An arginine sits midway along one helix of the target, a YbaK/aminoacyl-tRNA synthetase-associated domain-containing protein from Bacillaceae. Two more arginines follow on the same helix, and a neighboring strand offers its backbone for pairing. Facing them is an 80-residue minibinder. All structures and outcomes here are computed, and none has been confirmed by experiment.

Target sequence: MREMPEVVESFDYLIRTQFSFDVDEWALSCIMDGLGEQQVNINAYFHSKTNDGTHLVKLVLGSSEAETSQDLQALRRVLRGYGLGFKERQVIQVVKLPAGKSGQLNDLFGALWCELQVESMYLGENTNVFLDTSDIERAIDILSDPVMFVCEKNC

Starting binder: GLLDKVNALVAEAAEKGYTDPYDVVDYILDELRAKAPELIEAFMGEDDEDPYSIDYTVASDNLKDYLKEYGSDLFKSLLN

Computed backbone of the complex, before any changes:
Amino acid sequence: MREMPEVVESFDYLIRTQFSFDVDEWALSCIMDGLGEQQVNINAYFHSKTNDGTHLVKLVLGSSEAETSQDLQALRRVLRGYGLGFKERQVIQVVKLPAGKSGQLNDLFGALWCELQVESMYLGENTNVFLDTSDIERAIDILSDPVMFVCEKNC
Amino acid sequence: GLLDKVNALVAEAAEKGYTDPYDVVDYILDELRAKAPELIEAFMGEDDEDPYSIDYTVASDNLKDYLKEYGSDLFKSLLN
């Protein structure tokens, strides 16, 4: 008997700019100071220390609603000032998940992992979920489908 | 073509008050990514997969070099 796929209501989302870069502790602290001096808000932030001792940083600038050209250019100037390379990617900000409902991260990841690569997944302001994926157009199609299916699995 | 579109965007950046070469090329990349992503492919790095996921360090340098070589006098004046 084939198990019925789980059906989850579609999600609301925004498209945001994620910066990613590798950096040491000293430069990272200086970058954060530089953003603070320019009053640039960080909507979402992730970092992980690598085995090489650098930090992989991913962040989204601006408010929970929007970013501005000035926000983006401020970080670009700071990063260039430290001689750092950086990548910009379009990522999905999943907005306002229902309060008091468990399993939203499971629903999001569960809908995507068999269709595309979820490169990273992190939280930001208002507990919004950020999805860095290998195929943003496909991810949007999946998450905005009125009837969203979760990938099959045998746990 | 590509050069005409990019030169027009240089003029737009100048109208908005951008004077630093990197601010101008970043403005152009932002506009191309939003409105004509097929054109950004000319400046993408070898490791970039699509116009919505690019190494801005590489793409900005490539566009700057392109405009240094082929661009309008407006952009070239910013390099001095």

That arginine is Arg76, and it meets the binder's Asp26, Asp30 and Tyr56. Its companions, Arg77 and Arg80, form salt bridges with binder Asp23 and Asp26, respectively. Binder residues 52 to 57 run alongside target Gly85 to Gln90. Each mutant is made from the best design so far, the template, and compared with it.

## Mutant 1: Ile54Val

Ile54Val, in the binder's strand, leaves predicted affinity about the same. Both residues make a backbone hydrogen bond with target Glu88, and valine's similar beta-branched shape probably suits the strand equally well. The template keeps isoleucine.

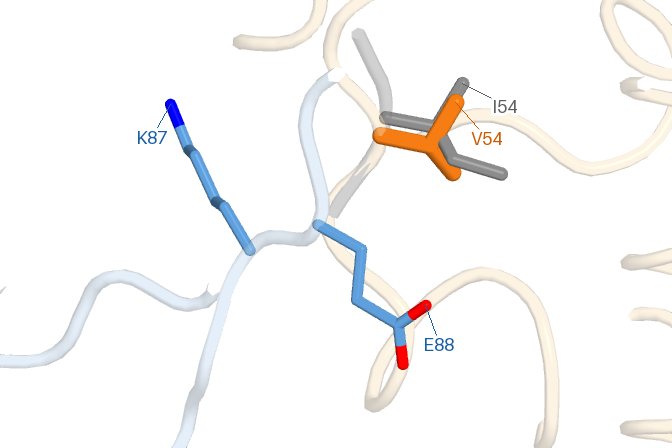
Ile54Val beside target Lys87 and Glu88, with the old side chain gray, the new one orange and target residues blue. These views use one predicted model apiece and draw its polar contacts as dashes; a bond that most other predictions lack is treated as absent in the text.

## Mutant 2: Tyr52Asp

The calculation is indifferent to Tyr52Asp, in the loop before the strand. Aspartate gives up the ring's packing against target Gln90 but preserves the backbone bond to it, suggesting that the ring is dispensable. The template is unchanged.

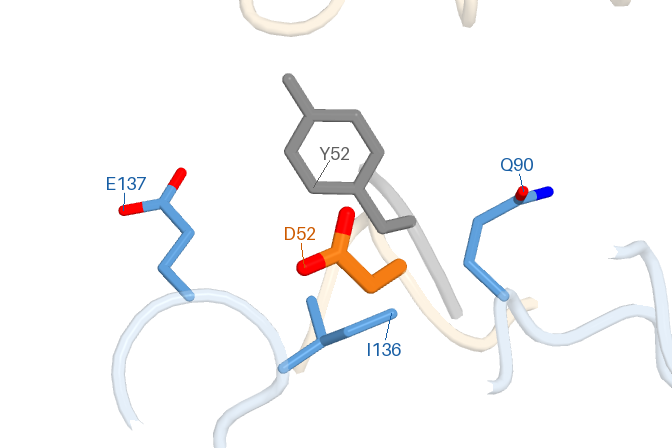
Tyr52Asp with target Gln90, Ile136 and Glu137.

## Mutant 3: Asp47Gly

With Asp47Gly, predicted affinity increases greatly. This loop position has no steady contact with the target before or after, although binder Thr57 gains a backbone-to-backbone hydrogen bond with target Phe86. Glycine may let the loop relax and the following segment settle, but the contacts alone hardly explain so large a gain. This mutant becomes the template.

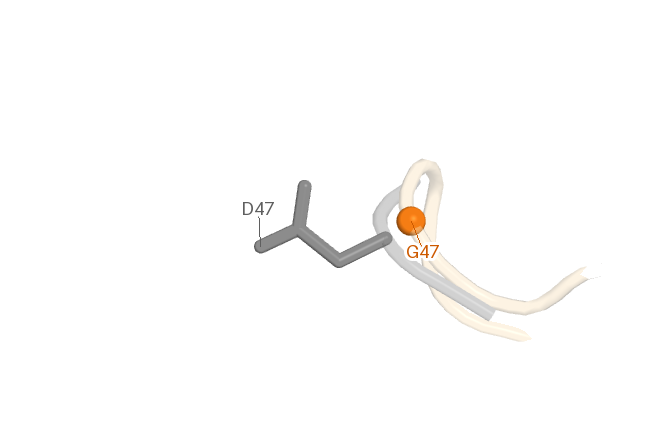
Asp47Gly, with no target residue near enough to draw.

## Mutant 4: Ser60Glu

Ser60Glu, in the binder's fourth helix, is disfavored by the calculation. Serine only grazes target Arg80, whereas glutamate forms a salt bridge with it. However, binder Thr57 loses its new backbone bond, so fitting the longer side chain may cost more than the charge pair returns. Serine stays.

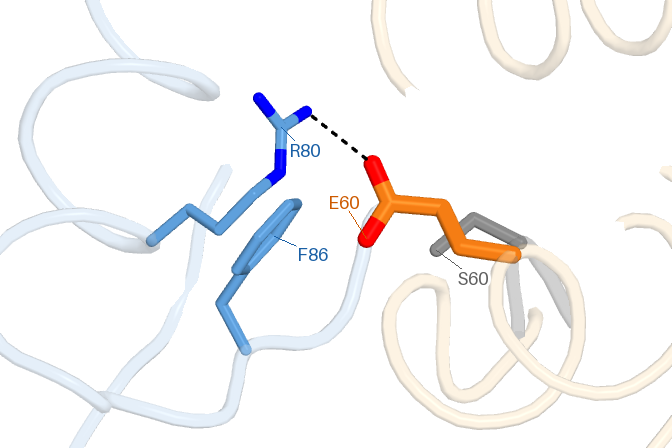
Ser60Glu with target Arg80 and Phe86.

## Mutant 5: Thr57Trp

Predicted affinity decreases sharply with Thr57Trp, in the same helix. Threonine rests on target Gly85 and makes two hydrogen bonds to the backbone of Phe86. Tryptophan spreads across target Gly83 to Phe86 but makes neither bond. Broader coverage seems a poor exchange for that polar fit, and the template retains threonine.

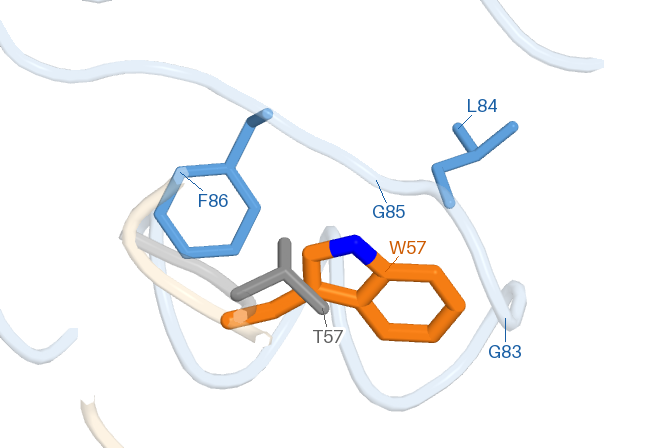
Thr57Trp with target Gly83, Leu84, Gly85 and Phe86.

## Mutant 6: Tyr52Lys and Tyr56Met

Together, Tyr52Lys and Tyr56Met are strongly disfavored by the calculation. Lysine loses the backbone bond and packing with target Gln90, merely brushing Glu88 and Arg89. Methionine still contacts target Phe86 and Glu88, but lacks tyrosine's packing and hydrogen bond with Arg76. Binder Thr57 also loses a backbone bond. Both ends of the paired segment suffer, so neither replacement can be singled out, and neither is kept.

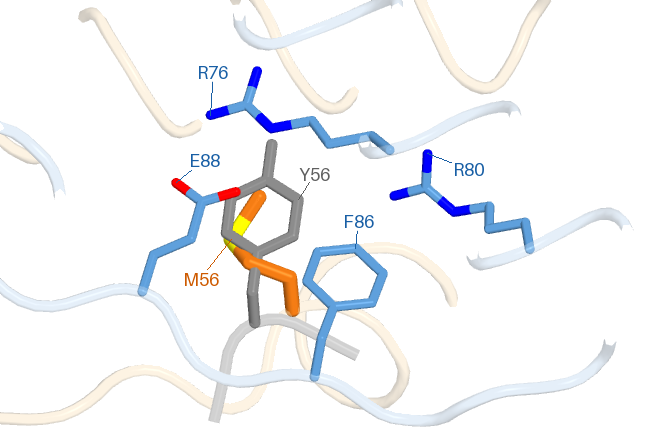
Tyr56Met with target Arg76, Arg80, Phe86 and Glu88.

## Mutant 7: Asp26Ala

Asp26Ala, in the binder's second helix, makes little difference to predicted affinity. Alanine still touches target Gln73 but drops the packing on Arg76 and the salt bridge with Arg80. Binder Tyr56 and Thr57 shed contacts too, while binder Arg33 gains one with target Gln90. The contacts do not explain why these losses are tolerated. The template stands.

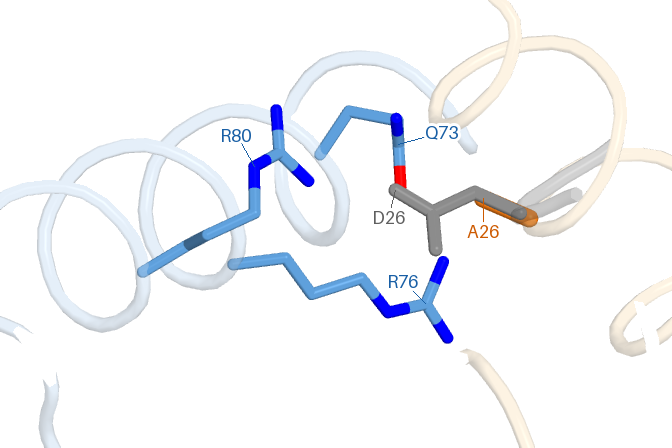
Asp26Ala with target Gln73, Arg76 and Arg80.

## Mutant 8: Tyr22Trp and Glu46Pro

The pair Tyr22Trp and Glu46Pro is favored by the calculation. In the second helix, tryptophan lies against target Arg80 as tyrosine did, perhaps giving the arginine a broader aromatic face. Loop position 46 has no steady target contact either way, though proline could stiffen the loop. Binder Ser53 loses its hydrogen bond to target Arg89. Either replacement could account for the gain, and both enter the template.

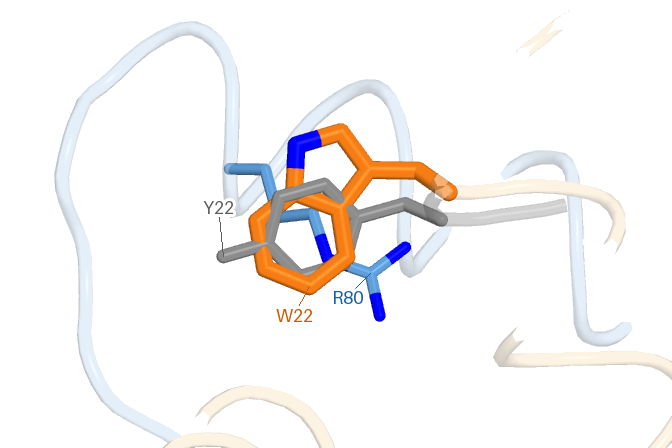
Tyr22Trp with target Arg80.

## Mutant 9: Trp22Asp

With Trp22Asp, predicted affinity decreases. Aspartate still touches target Arg80 but forms no salt bridge, and binder Ser60 loses its hydrogen bond to that arginine, although binder Ser53 recovers its bond to target Arg89. A ring appears to serve better here than an opposite charge, and tryptophan remains.

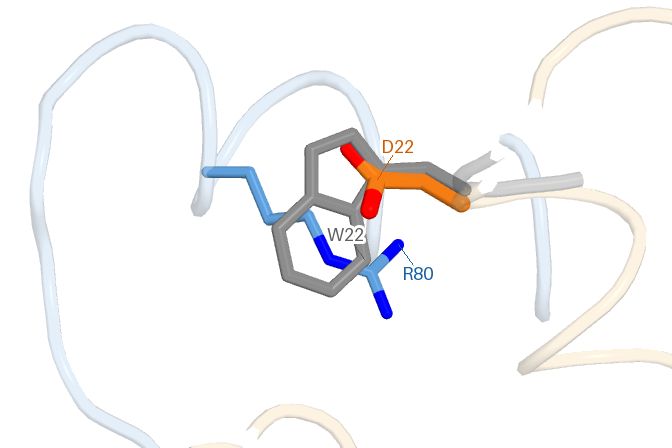
Trp22Asp with target Arg80.

## Mutant 10: Ile54Glu

The calculation strongly disfavors Ile54Glu. The backbone bond to target Glu88 survives, but binder Tyr52 and Ser53 lose their hold on target Gln90 and Arg89. Since valine was tolerated, the strand probably needs a beta-branched, nonpolar residue here, and an acid may also be repelled by Glu88. The replacement is dropped.

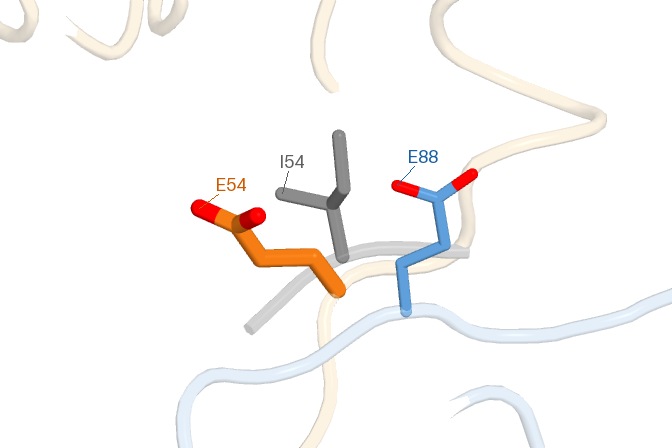
Ile54Glu with target Glu88.

## Mutant 11: Asp20Tyr and Asp30Ala

Combining Asp20Tyr with Asp30Ala brings a large decrease in predicted affinity. Loop position 20 has no lasting target contact in either form. Alanine in the second helix removes the salt bridge to target Arg76, which also loses packing from binder Asp26 and a hydrogen bond from binder Tyr56. Asp30 may hold the arginine in place for its other partners, but its role is not isolated here. Both aspartates stay.

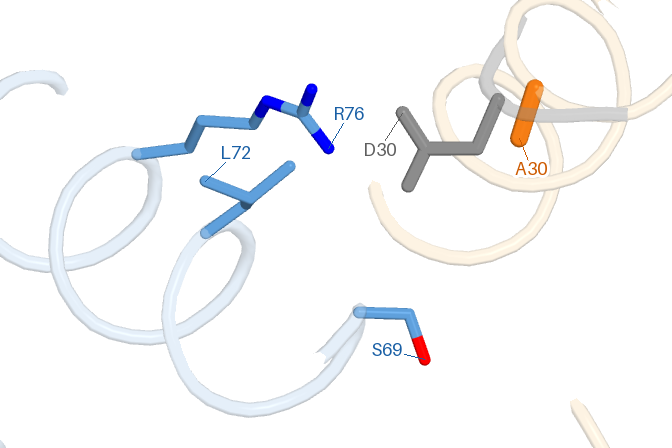
Asp30Ala with target Ser69, Leu72 and Arg76.

## Mutant 12: Arg33Tyr and Ser60Glu

Arg33Tyr with Ser60Glu is heavily disfavored by the calculation. In the template, Arg33 forms a salt bridge with target Glu88 and Ser60 hydrogen-bonds to target Arg80. The mutant cannot be placed reliably on the target, so its contacts are unknown. Ser60Glu was unfavorable alone and may contribute again. Neither replacement is carried forward.

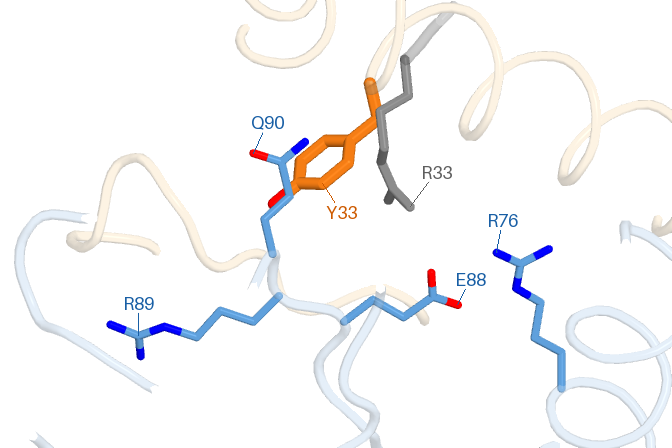
Arg33Tyr with target Arg76, Glu88, Arg89 and Gln90.

## Mutant 13: Arg33Gln

Predicted affinity holds roughly steady with Arg33Gln, in the second helix. Glutamine makes no stable target contact, removing both the salt bridge with target Glu88 and the close approach to the like charge of target Arg76. The two effects may cancel. Arginine remains in the template.

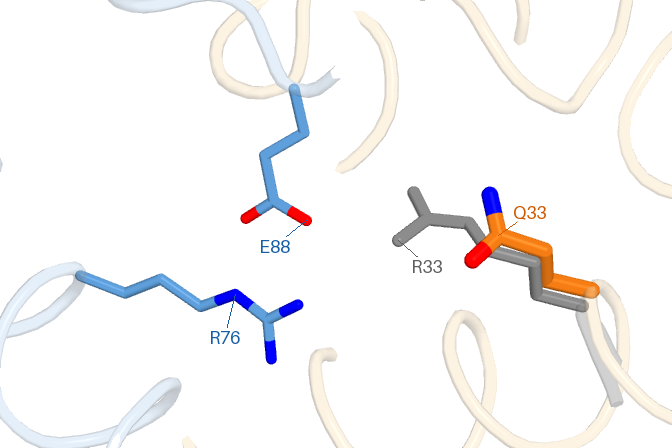
Arg33Gln with target Arg76 and Glu88.

## Mutant 14: Tyr18Thr and Ser53Asp

Tyr18Thr plus Ser53Asp is neither favored nor disfavored by the calculation. Threonine loses the loop's faint contact with target Gln70 and Gln73. In the strand, aspartate keeps the packing on target Arg89 and adds salt bridges to it and Lys87. These may barely repay the cost of shedding water, or the replacements may offset each other. Neither is adopted.

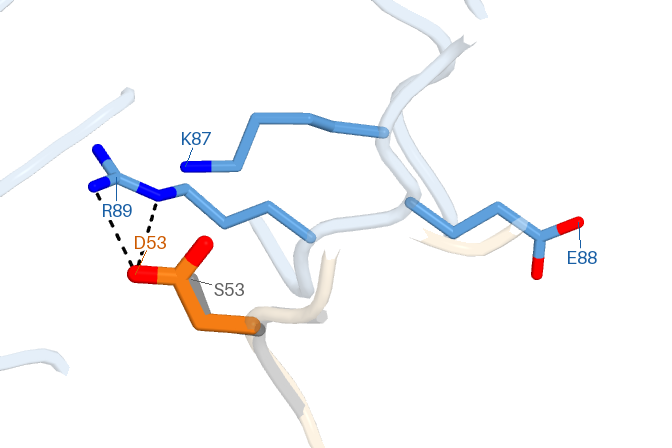
Ser53Asp with target Lys87, Glu88 and Arg89.

## Mutant 15: Tyr52Asn

Tyr52Asn leaves predicted affinity essentially unchanged. Asparagine preserves both the backbone bond and the packing with target Gln90. As with aspartate earlier, the main chain seems to matter more than the ring. The template keeps tyrosine.

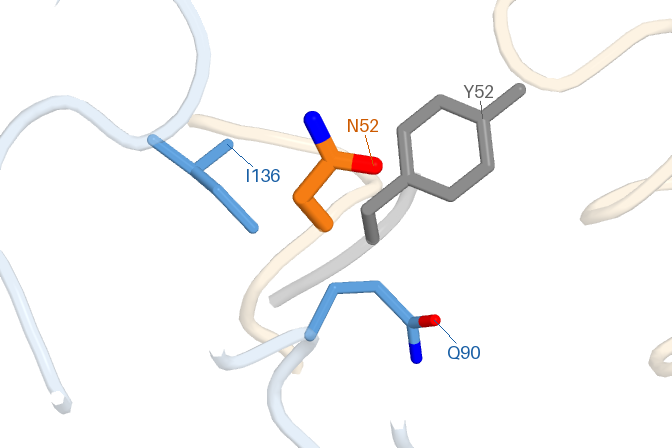
Tyr52Asn with target Gln90 and Ile136.

## Mutant 16: Tyr18Arg and Asp20Pro

When Tyr18Arg accompanies Asp20Pro, predicted affinity decreases. Arginine skims target Ser69 and Gln73, much as tyrosine skimmed Gln70 and Gln73, and position 20 still has no steady contact. Binder Asp23 loses its backbone hydrogen bond to target Gln73. A more positive loop may be unwelcome beside the arginine-rich helix, or proline may distort it. Neither replacement is kept.

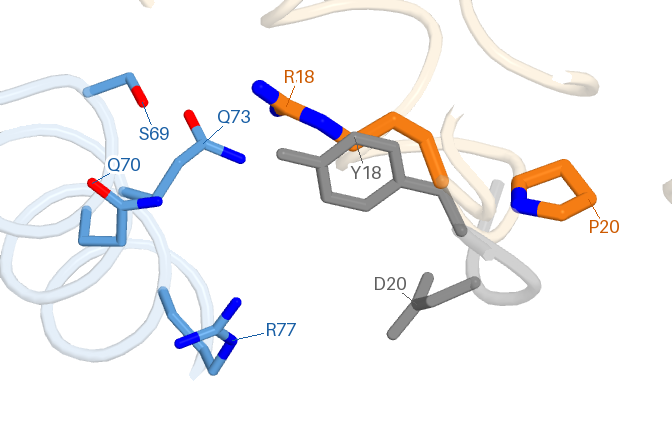
Tyr18Arg and Asp20Pro with target Ser69, Gln70, Gln73 and Arg77.

## The final design

The best design is mutant 8, carrying Tyr22Trp, Glu46Pro and Asp47Gly. Its predicted affinity is far above that of the start, and its interface is modelled with confidence.

Final binder: GLLDKVNALVAEAAEKGYTDPWDVVDYILDELRAKAPELIEAFMGPGDEDPYSIDYTVASDNLKDYLKEYGSDLFKSLLN

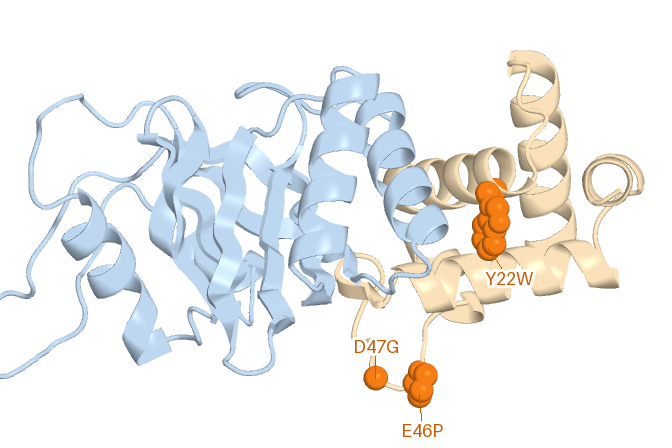
The final complex, with the target pale blue, the binder pale orange and side chains that differ from the start as orange spheres.

## What this target wants

The predictions favor a binder that pairs its backbone with target Phe86, Glu88 and Gln90. On the binder, that goes with isoleucine or valine at 54 and threonine at 57, while 52 accepts tyrosine, aspartate or asparagine. The preceding loop matters even without steady contact: glycine at 47 gives the largest predicted gain, and proline at 46 may help.

Around the target's arginines, the favored design places Asp30 and Tyr56 against Arg76, though each was replaced only alongside another change. It sets Asp23, which was never varied, against target Arg77, and an aromatic residue at 22 and a small serine at 60 against target Arg80. Binder positions 26 and 33 tolerate alanine and glutamine, respectively.

The predictions argue against tryptophan at 57, glutamate at 54 or 60, and aspartate at 22. Although the site is positively charged, no mutant with an added acid is favored, so preserving the backbone pairing appears to count for more than adding salt bridges.